User: The target is a PqqD family protein from Parvularculaceae, possibly a single domain of it: MYVVPDRVVAAPVPEGVAILNTQTNRYYTLNSVGEYIWRGLCDGQTSDVIIAGLAETYDVEASRAEADLSALLSQLENAGLIAQSNEPA

The starting binder is a nanobody, numbered sequentially along its chain: QVQLVESGGGLAKPGGSLRLSCVATGTSLYLFTGGWYRQAPGKDRELVAEIAGFGFAEYADSVKGRFTISRDDAKNAVYLQMSDLKSEDTAVYYCNILLRPRDPRRTETYDYWGQGTRVTVSS

In silico complex, binder last:
Amino acid sequence: MYVVPDRVVAAPVPEGVAILNTQTNRYYTLNSVGEYIWRGLCDGQTSDVIIAGLAETYDVEASRAEADLSALLSQLENAGLIAQSNEPA
Amino acid sequence: QVQLVESGGGLAKPGGSLRLSCVATGTSLYLFTGGWYRQAPGKDRELVAEIAGFGFAEYADSVKGRFTISRDDAKNAVYLQMSDLKSEDTAVYYCNILLRPRDPRRTETYDYWGQGTRVTVSS
Repeated sequence: MYVVPDRVVAAPVPEGVAILNTQTNRYYTLNSVGEYIWRGLCDGQTSDVIIAGLAETYDVEASRAEADLSALLSQLENAGLIAQSNEPA
Repeated sequence: QVQLVESGGGLAKPGGSLRLSCVATGTSLYLFTGGWYRQAPGKDRELVAEIAGFGFAEYADSVKGRFTISRDDAKNAVYLQMSDLKSEDTAVYYCNILLRPRDPRRTETYDYWGQGTRVTVSS
């Protein structure tokens, strides 16, 4: 399960979302589909829920959505924009 | 056989605009990550902008707000829209493309570099 650290700030832009890692002062963007994923992460949704929503909303094959999401999650984590959480509710 | 087709460089005035294009042809692989690097005379090559899936893009501080990277997955293309050009933007710009097999079970990556396109900004 992923969380968005408090030091990460995001704002909508016409093409999607702009994201700032205030610890590194690095700036990133995501397009509209990426923004959908980002909001799911901010809402505490699991990968399975996000994949299901992608497959329904954007009419993409679930196995493709899973592979693409896995790559994005690794990239977001490497950029310090998300972190893994092991704490159960 | 993969071929990169680069275009869009040339001479511009300060404050002007150019659009660089890089298209990977001759392949069934898909664009995983694309980017633009530049090297000015007497300087090291530096990242300008990089874009991955879902439009996940990062920019060098020196071009933030002036340059926009984009991609067209149907064409395996990466674009750099350069606006408000300055003399310090003068460099040879290199396209970098990472391609992957379309089968999601395969994770090997194939790295390709363009031959470079010259951008000159002079008054």

Where does it sit?

Advisor: All structures here are modelled, so every effect on binding is a prediction, not a measurement. The binder's CDR2 runs along a target strand spanning R26 to L30. Binder F54 and F56 reach into a largely hydrophobic surface between that strand and the neighbouring helices. CDR1 and CDR3 approach the target helix carrying R64, D68 and A71.

User: Up, down or flat: how do F32L, F54S, E58P and Y59K together affect predicted binding?

Advisor: Far down, with no reliable pose. In the parent sequence, binder F32 contacts target A71, F54 nestles among target V33, G34, I37, D68 and L72, E58 forms a salt bridge with target R26, and Y59 rests against target Y27. Serine gives up a hydrophobic ring and proline may distort the strand, but no single edit can be blamed.

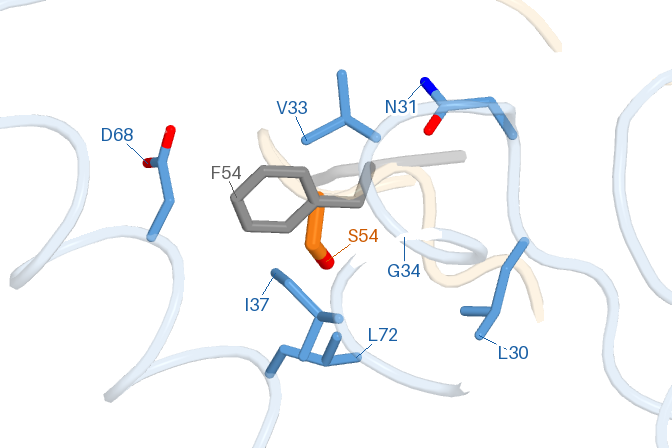
F54S near target V33, I37 and L72, with the old side chain gray, the new one orange and target residues blue. In every panel, a dashed line is a polar contact in that particular model; the text goes by what most predictions agree on, which may be fewer bonds.

User: Is the combination Y30F, F54K, E58D and Y59S expected to enhance or reduce affinity?

Advisor: Expected to reduce it greatly, and the model cannot place the binder reliably. Binder Y30, in CDR1, loses its hydroxyl beside target R64, while F54K brings a charge to a hydrophobic patch. The shorter side chains at 58 and 59 may also fall short of target R26 and Y27.

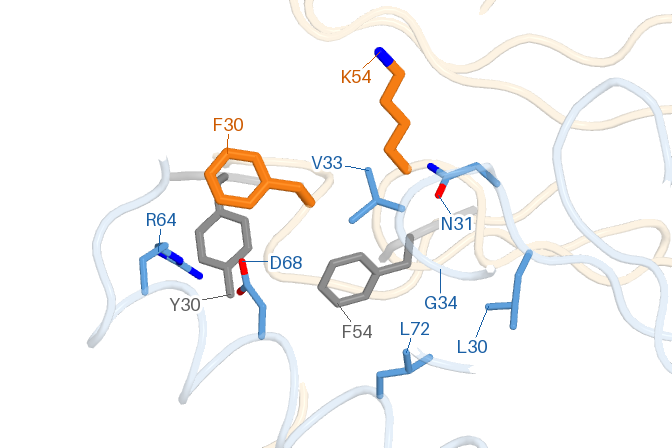
F54K and Y30F laid onto the parent's pose, near target V33, R64 and L72.

User: I'm deciding whether to order F56S. Does it bind better or worse than the parent sequence?

Advisor: Much worse in the prediction, with no dependable pose. Binder F56 fills a pocket lined by target Y28, L30, L72, Q75, L76 and L81. A small polar serine would leave it mostly empty, which suggests this ring is an anchor.

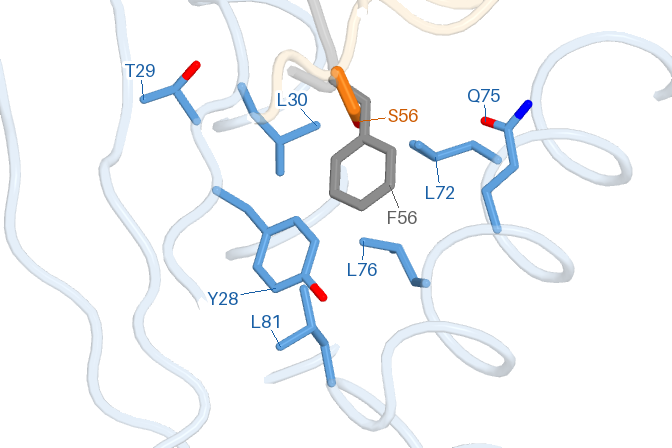
F56S laid onto the parent's pose, among target Y28, L30, L72 and L76.

User: Up, down or flat for Y30R with F32Y?

Advisor: Predicted flat. Binder R30 trades tyrosine's hydrogen bond to target R64 for a salt bridge with target D68, but sits near R64's positive charge. Binder Y32 only grazes target A71 and Q75, where phenylalanine lay against A71. Gains and losses may cancel, and the parent sequence stays.

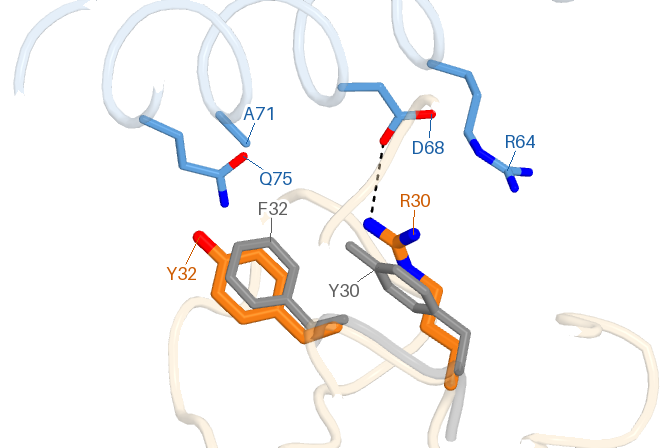
Y30R and F32Y beside target R64, D68, A71 and Q75.

User: Is A52T expected to enhance or reduce affinity?

Advisor: Expected to reduce it sharply, leaving the pose uncertain. Binder A52, in CDR2, only brushes target Q75, so lost contacts hardly explain this. Threonine's branch might crowd the loop that presents binder F54 and F56.

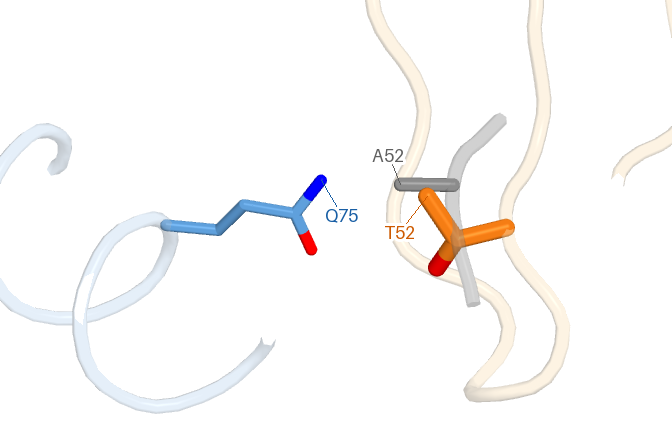
A52T beside target Q75.

User: Would G55T bind better or worse?

Advisor: Far worse, by prediction, with no trustworthy pose. Binder G55 lies between the two phenylalanines and skims target T29, L30 and N31. Glycine takes little room and allows unusual backbone angles, and either could matter in this turn.

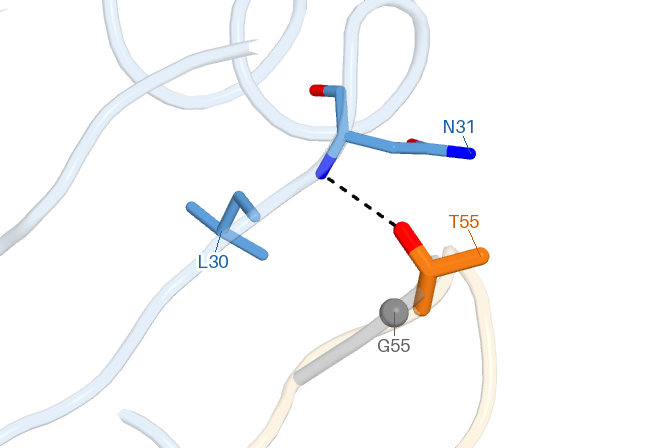
G55T beside target L30 and N31.

User: Up, down or flat for F54V, G55L, A57L and E58D?

Advisor: Predicted far down, without a settled pose. In the parent sequence, the backbones of binder F54 and A57 hydrogen-bond to target N31 and T29. Added bulk at 55 and 57 could disturb that pairing, while the other edits shrink the anchor at 54 and shorten the reach to target R26. Their effects cannot be separated.

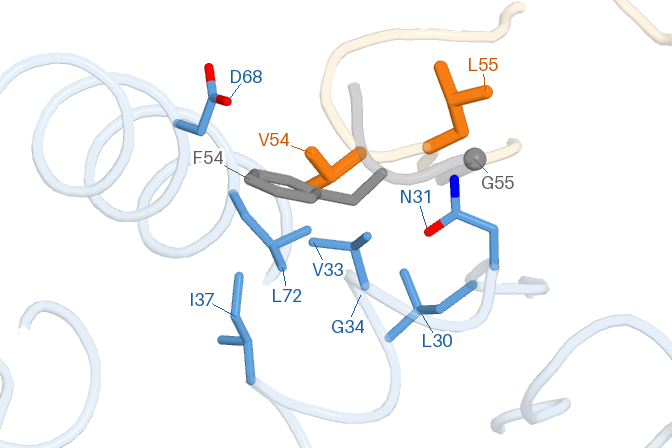
F54V and G55L near target L30, N31, V33 and L72.

User: Is Y59M expected to enhance or reduce affinity?

Advisor: Expected to reduce it greatly, and no reliable pose emerges. Binder Y59 lies against target Y27 at the end of the paired strands. Flexible methionine may support that stretch poorly, though the one contact doesn't explain so large a drop.

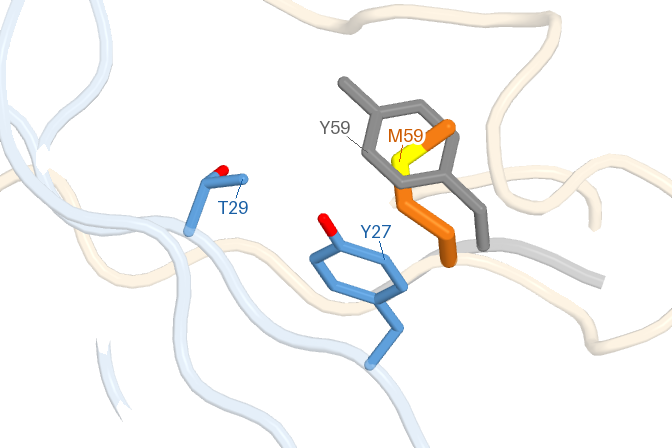
Y59M beside target Y27 and T29.

User: Should I order Y59I with R102E: better or worse?

Advisor: Better; predicted binding improves, and this becomes the parent sequence. Binder I59 touches target Y27 more lightly than tyrosine did, but isoleucine's branched shape suits a strand. In CDR3, binder E102 keeps the backbone hydrogen bond to target R64 and removes a positive charge near it. Either edit could be responsible.

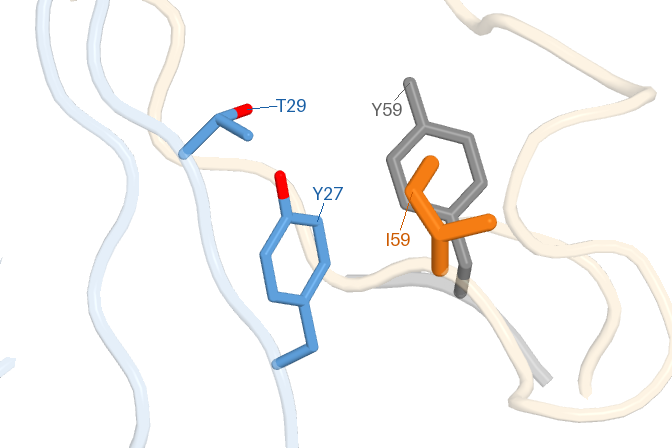
Y59I beside target Y27 and T29.

User: Up, down or flat for Y30W, G53K, F56V and I59R?

Advisor: Far down in the prediction, with the binder's placement unresolved. The edits enlarge binder residue 30 beside target R64 and introduce positive charges near target L72 and Y27. Valine at 56 probably underfills the pocket, as serine seemed to, but the others may contribute.

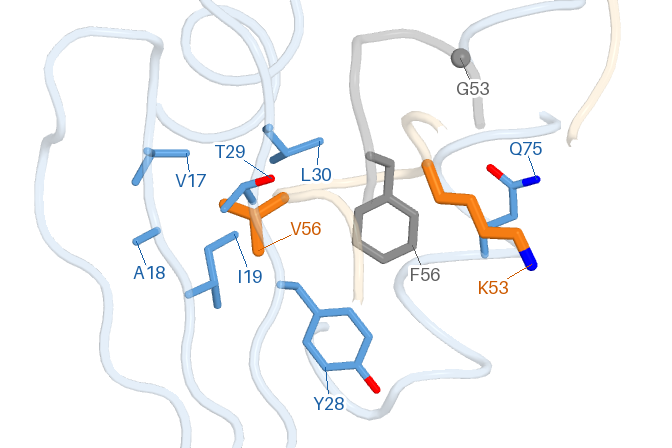
F56V and G53K laid onto the parent's pose, near target Y28, L30 and Q75.

User: Is G53L expected to enhance or reduce affinity?

Advisor: Expected to enhance it, so it is carried forward. Binder G53 made only glancing contact with target L72, whereas leucine rests against target D68, apparently filling spare room along the helix. The gain comes even though binder R100 now sits near the like charge of target R64.

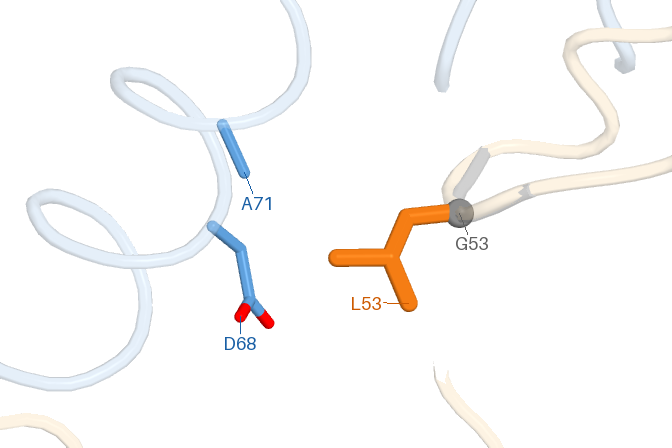
G53L beside target D68 and A71.

User: Would F54L, E58I, I59L and D103L together bind better or worse?

Advisor: Much worse, as modelled, with no credible pose. Leucine lacks the broad ring of binder F54, and isoleucine at 58 cannot form the salt bridge with target R26. In this parent, binder I59 pairs its backbone with target Y27, which leucine might alter, while binder D103 just grazes target R64. The cause isn't isolated.

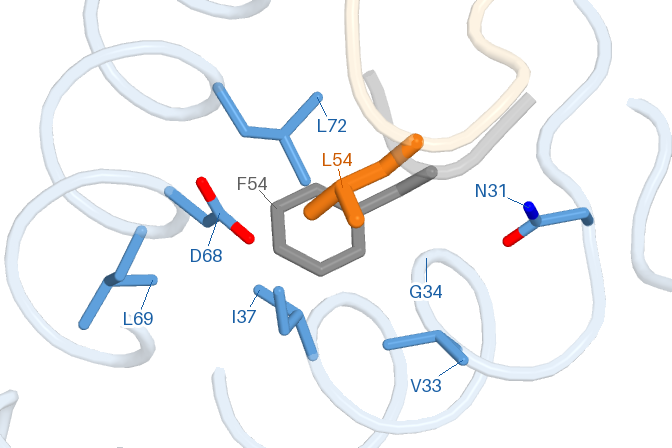
F54L among target V33, I37, L69 and L72.

User: Up, down or flat for Y30R alone?

Advisor: Predicted down. Binder Y30 has no stable target contact in this parent. Arginine forms a salt bridge with target D68 and lies against the like-charged target R64, while binder T33 gains a hydrogen bond to target Q75. However, binder R100 leaves D68 and R64, and binder F32 loses target A71. The new bridge seems to replace an existing one rather than add to it.

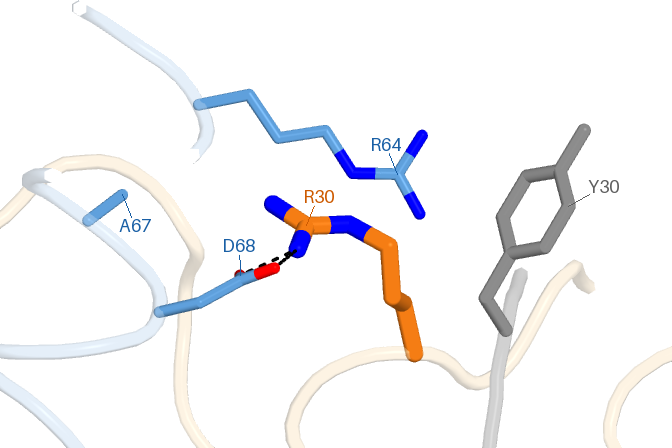
Y30R beside target R64, A67 and D68.

User: Is F54Y with E102I expected to enhance or reduce affinity?

Advisor: Expected to reduce it. Binder Y54 keeps phenylalanine's contacts but brings a hydroxyl into mostly nonpolar surroundings. Binder I102 loses the backbone hydrogen bond to target R64. Binder F32 also loses target A71, and R100 leaves target D68 and R64. Either edit could account for the drop.

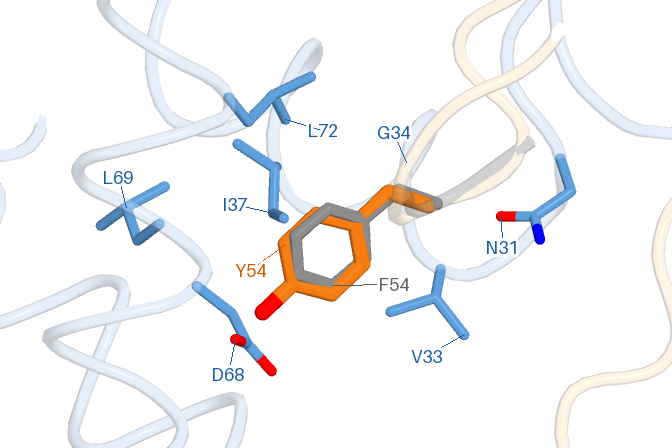
F54Y among target V33, I37, L69 and L72.

User: Is E102Y a better or worse one to order?

Advisor: Neither; predicted binding is about the same, so E102 stays. Binder Y102 keeps the backbone hydrogen bond to target R64, suggesting that a negative charge isn't essential here. Binder R100 loses both its salt bridge to target D68 and its unfavorable closeness to R64, which may balance out.

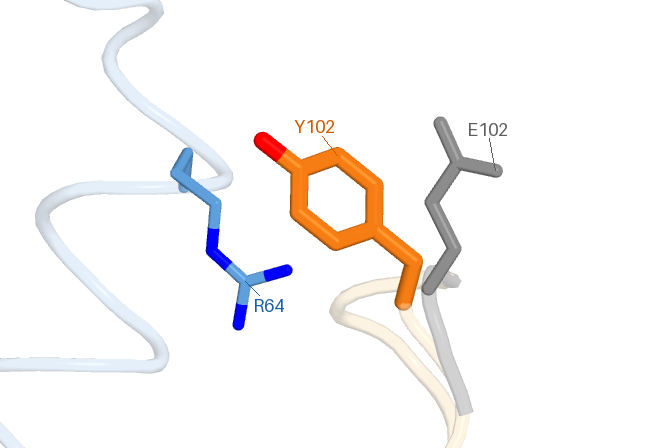
E102Y beside target R64.

User: Up, down or flat for L29S, Y30R, L53Y and D103E?

Advisor: Predicted up, and all four enter the parent sequence. Binder Y53 extends leucine's contact with target D68 to A71, and F54 gains target L69 while losing G34. Binder R30 again takes over from R100 at target D68, close to R64. Binder S29 and E103 make no lasting target contact. The larger ring at 53 is a plausible contributor, since Y30R alone fared worse, but no design isolates it.

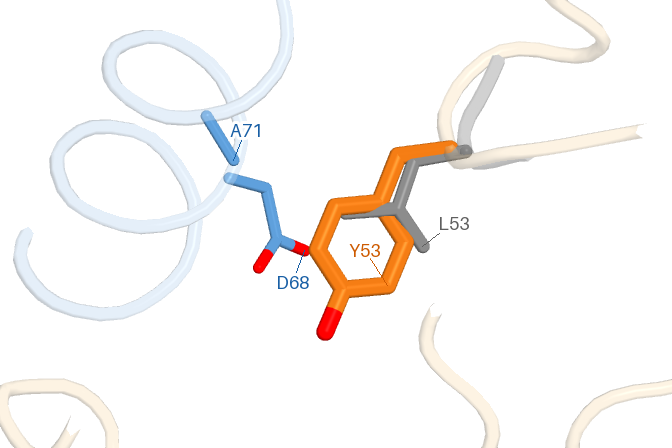
L53Y beside target D68 and A71.

User: Is G55I expected to enhance or reduce affinity?

Advisor: Expected to reduce it severely, with no reliable pose. Binder G55 only skims target T29, L30 and N31, yet nonpolar isoleucine fails as polar threonine did. That points to space or backbone shape as the constraint.

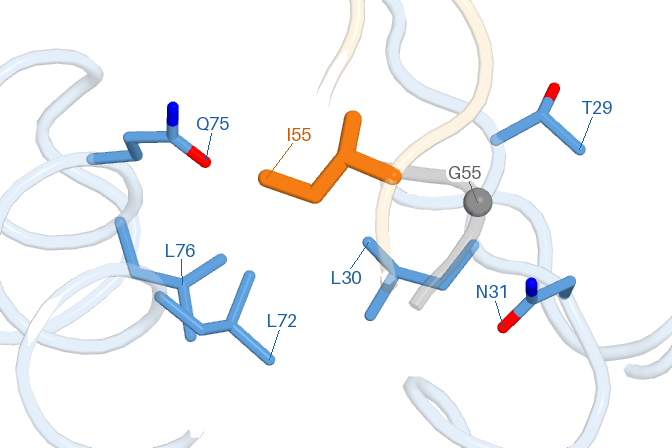
G55I near target T29, L30, N31 and L72.

User: Which design is best overall, and what does this target want?

Advisor: The best carries L29S, Y30R, G53Y, Y59I, R102E and D103E: QVQLVESGGGLAKPGGSLRLSCVATGTSSRLFTGGWYRQAPGKDRELVAEIAYFGFAEIADSVKGRFTISRDDAKNAVYLQMSDLKSEDTAVYYCNILLRPEEPRRTETYDYWGQGTRVTVSS

Its modelled interface is confident, and it is predicted to bind far better than the start.

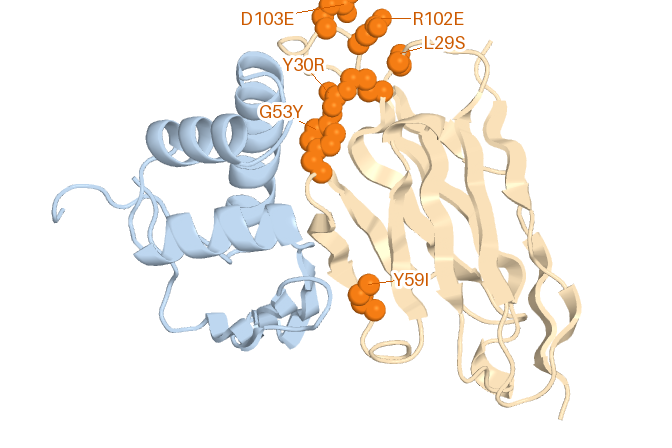
The whole final complex, with the target pale blue, the binder pale orange and side chains that differ from the start as orange spheres.

The predictions favor a CDR2 that pairs its backbone with target Y27, T29 and N31 and presents two phenylalanines. Binder F56 fills the pocket around target L30, L72 and L76, while F54 covers target V33 and I37. They also favor keeping binder E58 opposite target R26, although 54 and 58 were only edited alongside other positions.

Binder position 53 benefits from a large side chain, leucine or tyrosine, along the helix at target D68. Position 59 accommodates tyrosine or, alongside R102E, isoleucine against target Y27. Position 102 holds its backbone bond to target R64 with several side chains, and the value of arginine at 30 depends on the surrounding edits.

The predictions argue against shrinking binder F56, enlarging A52 or G55, placing methionine at 59, or assuming that a new salt bridge beside target R64 must help.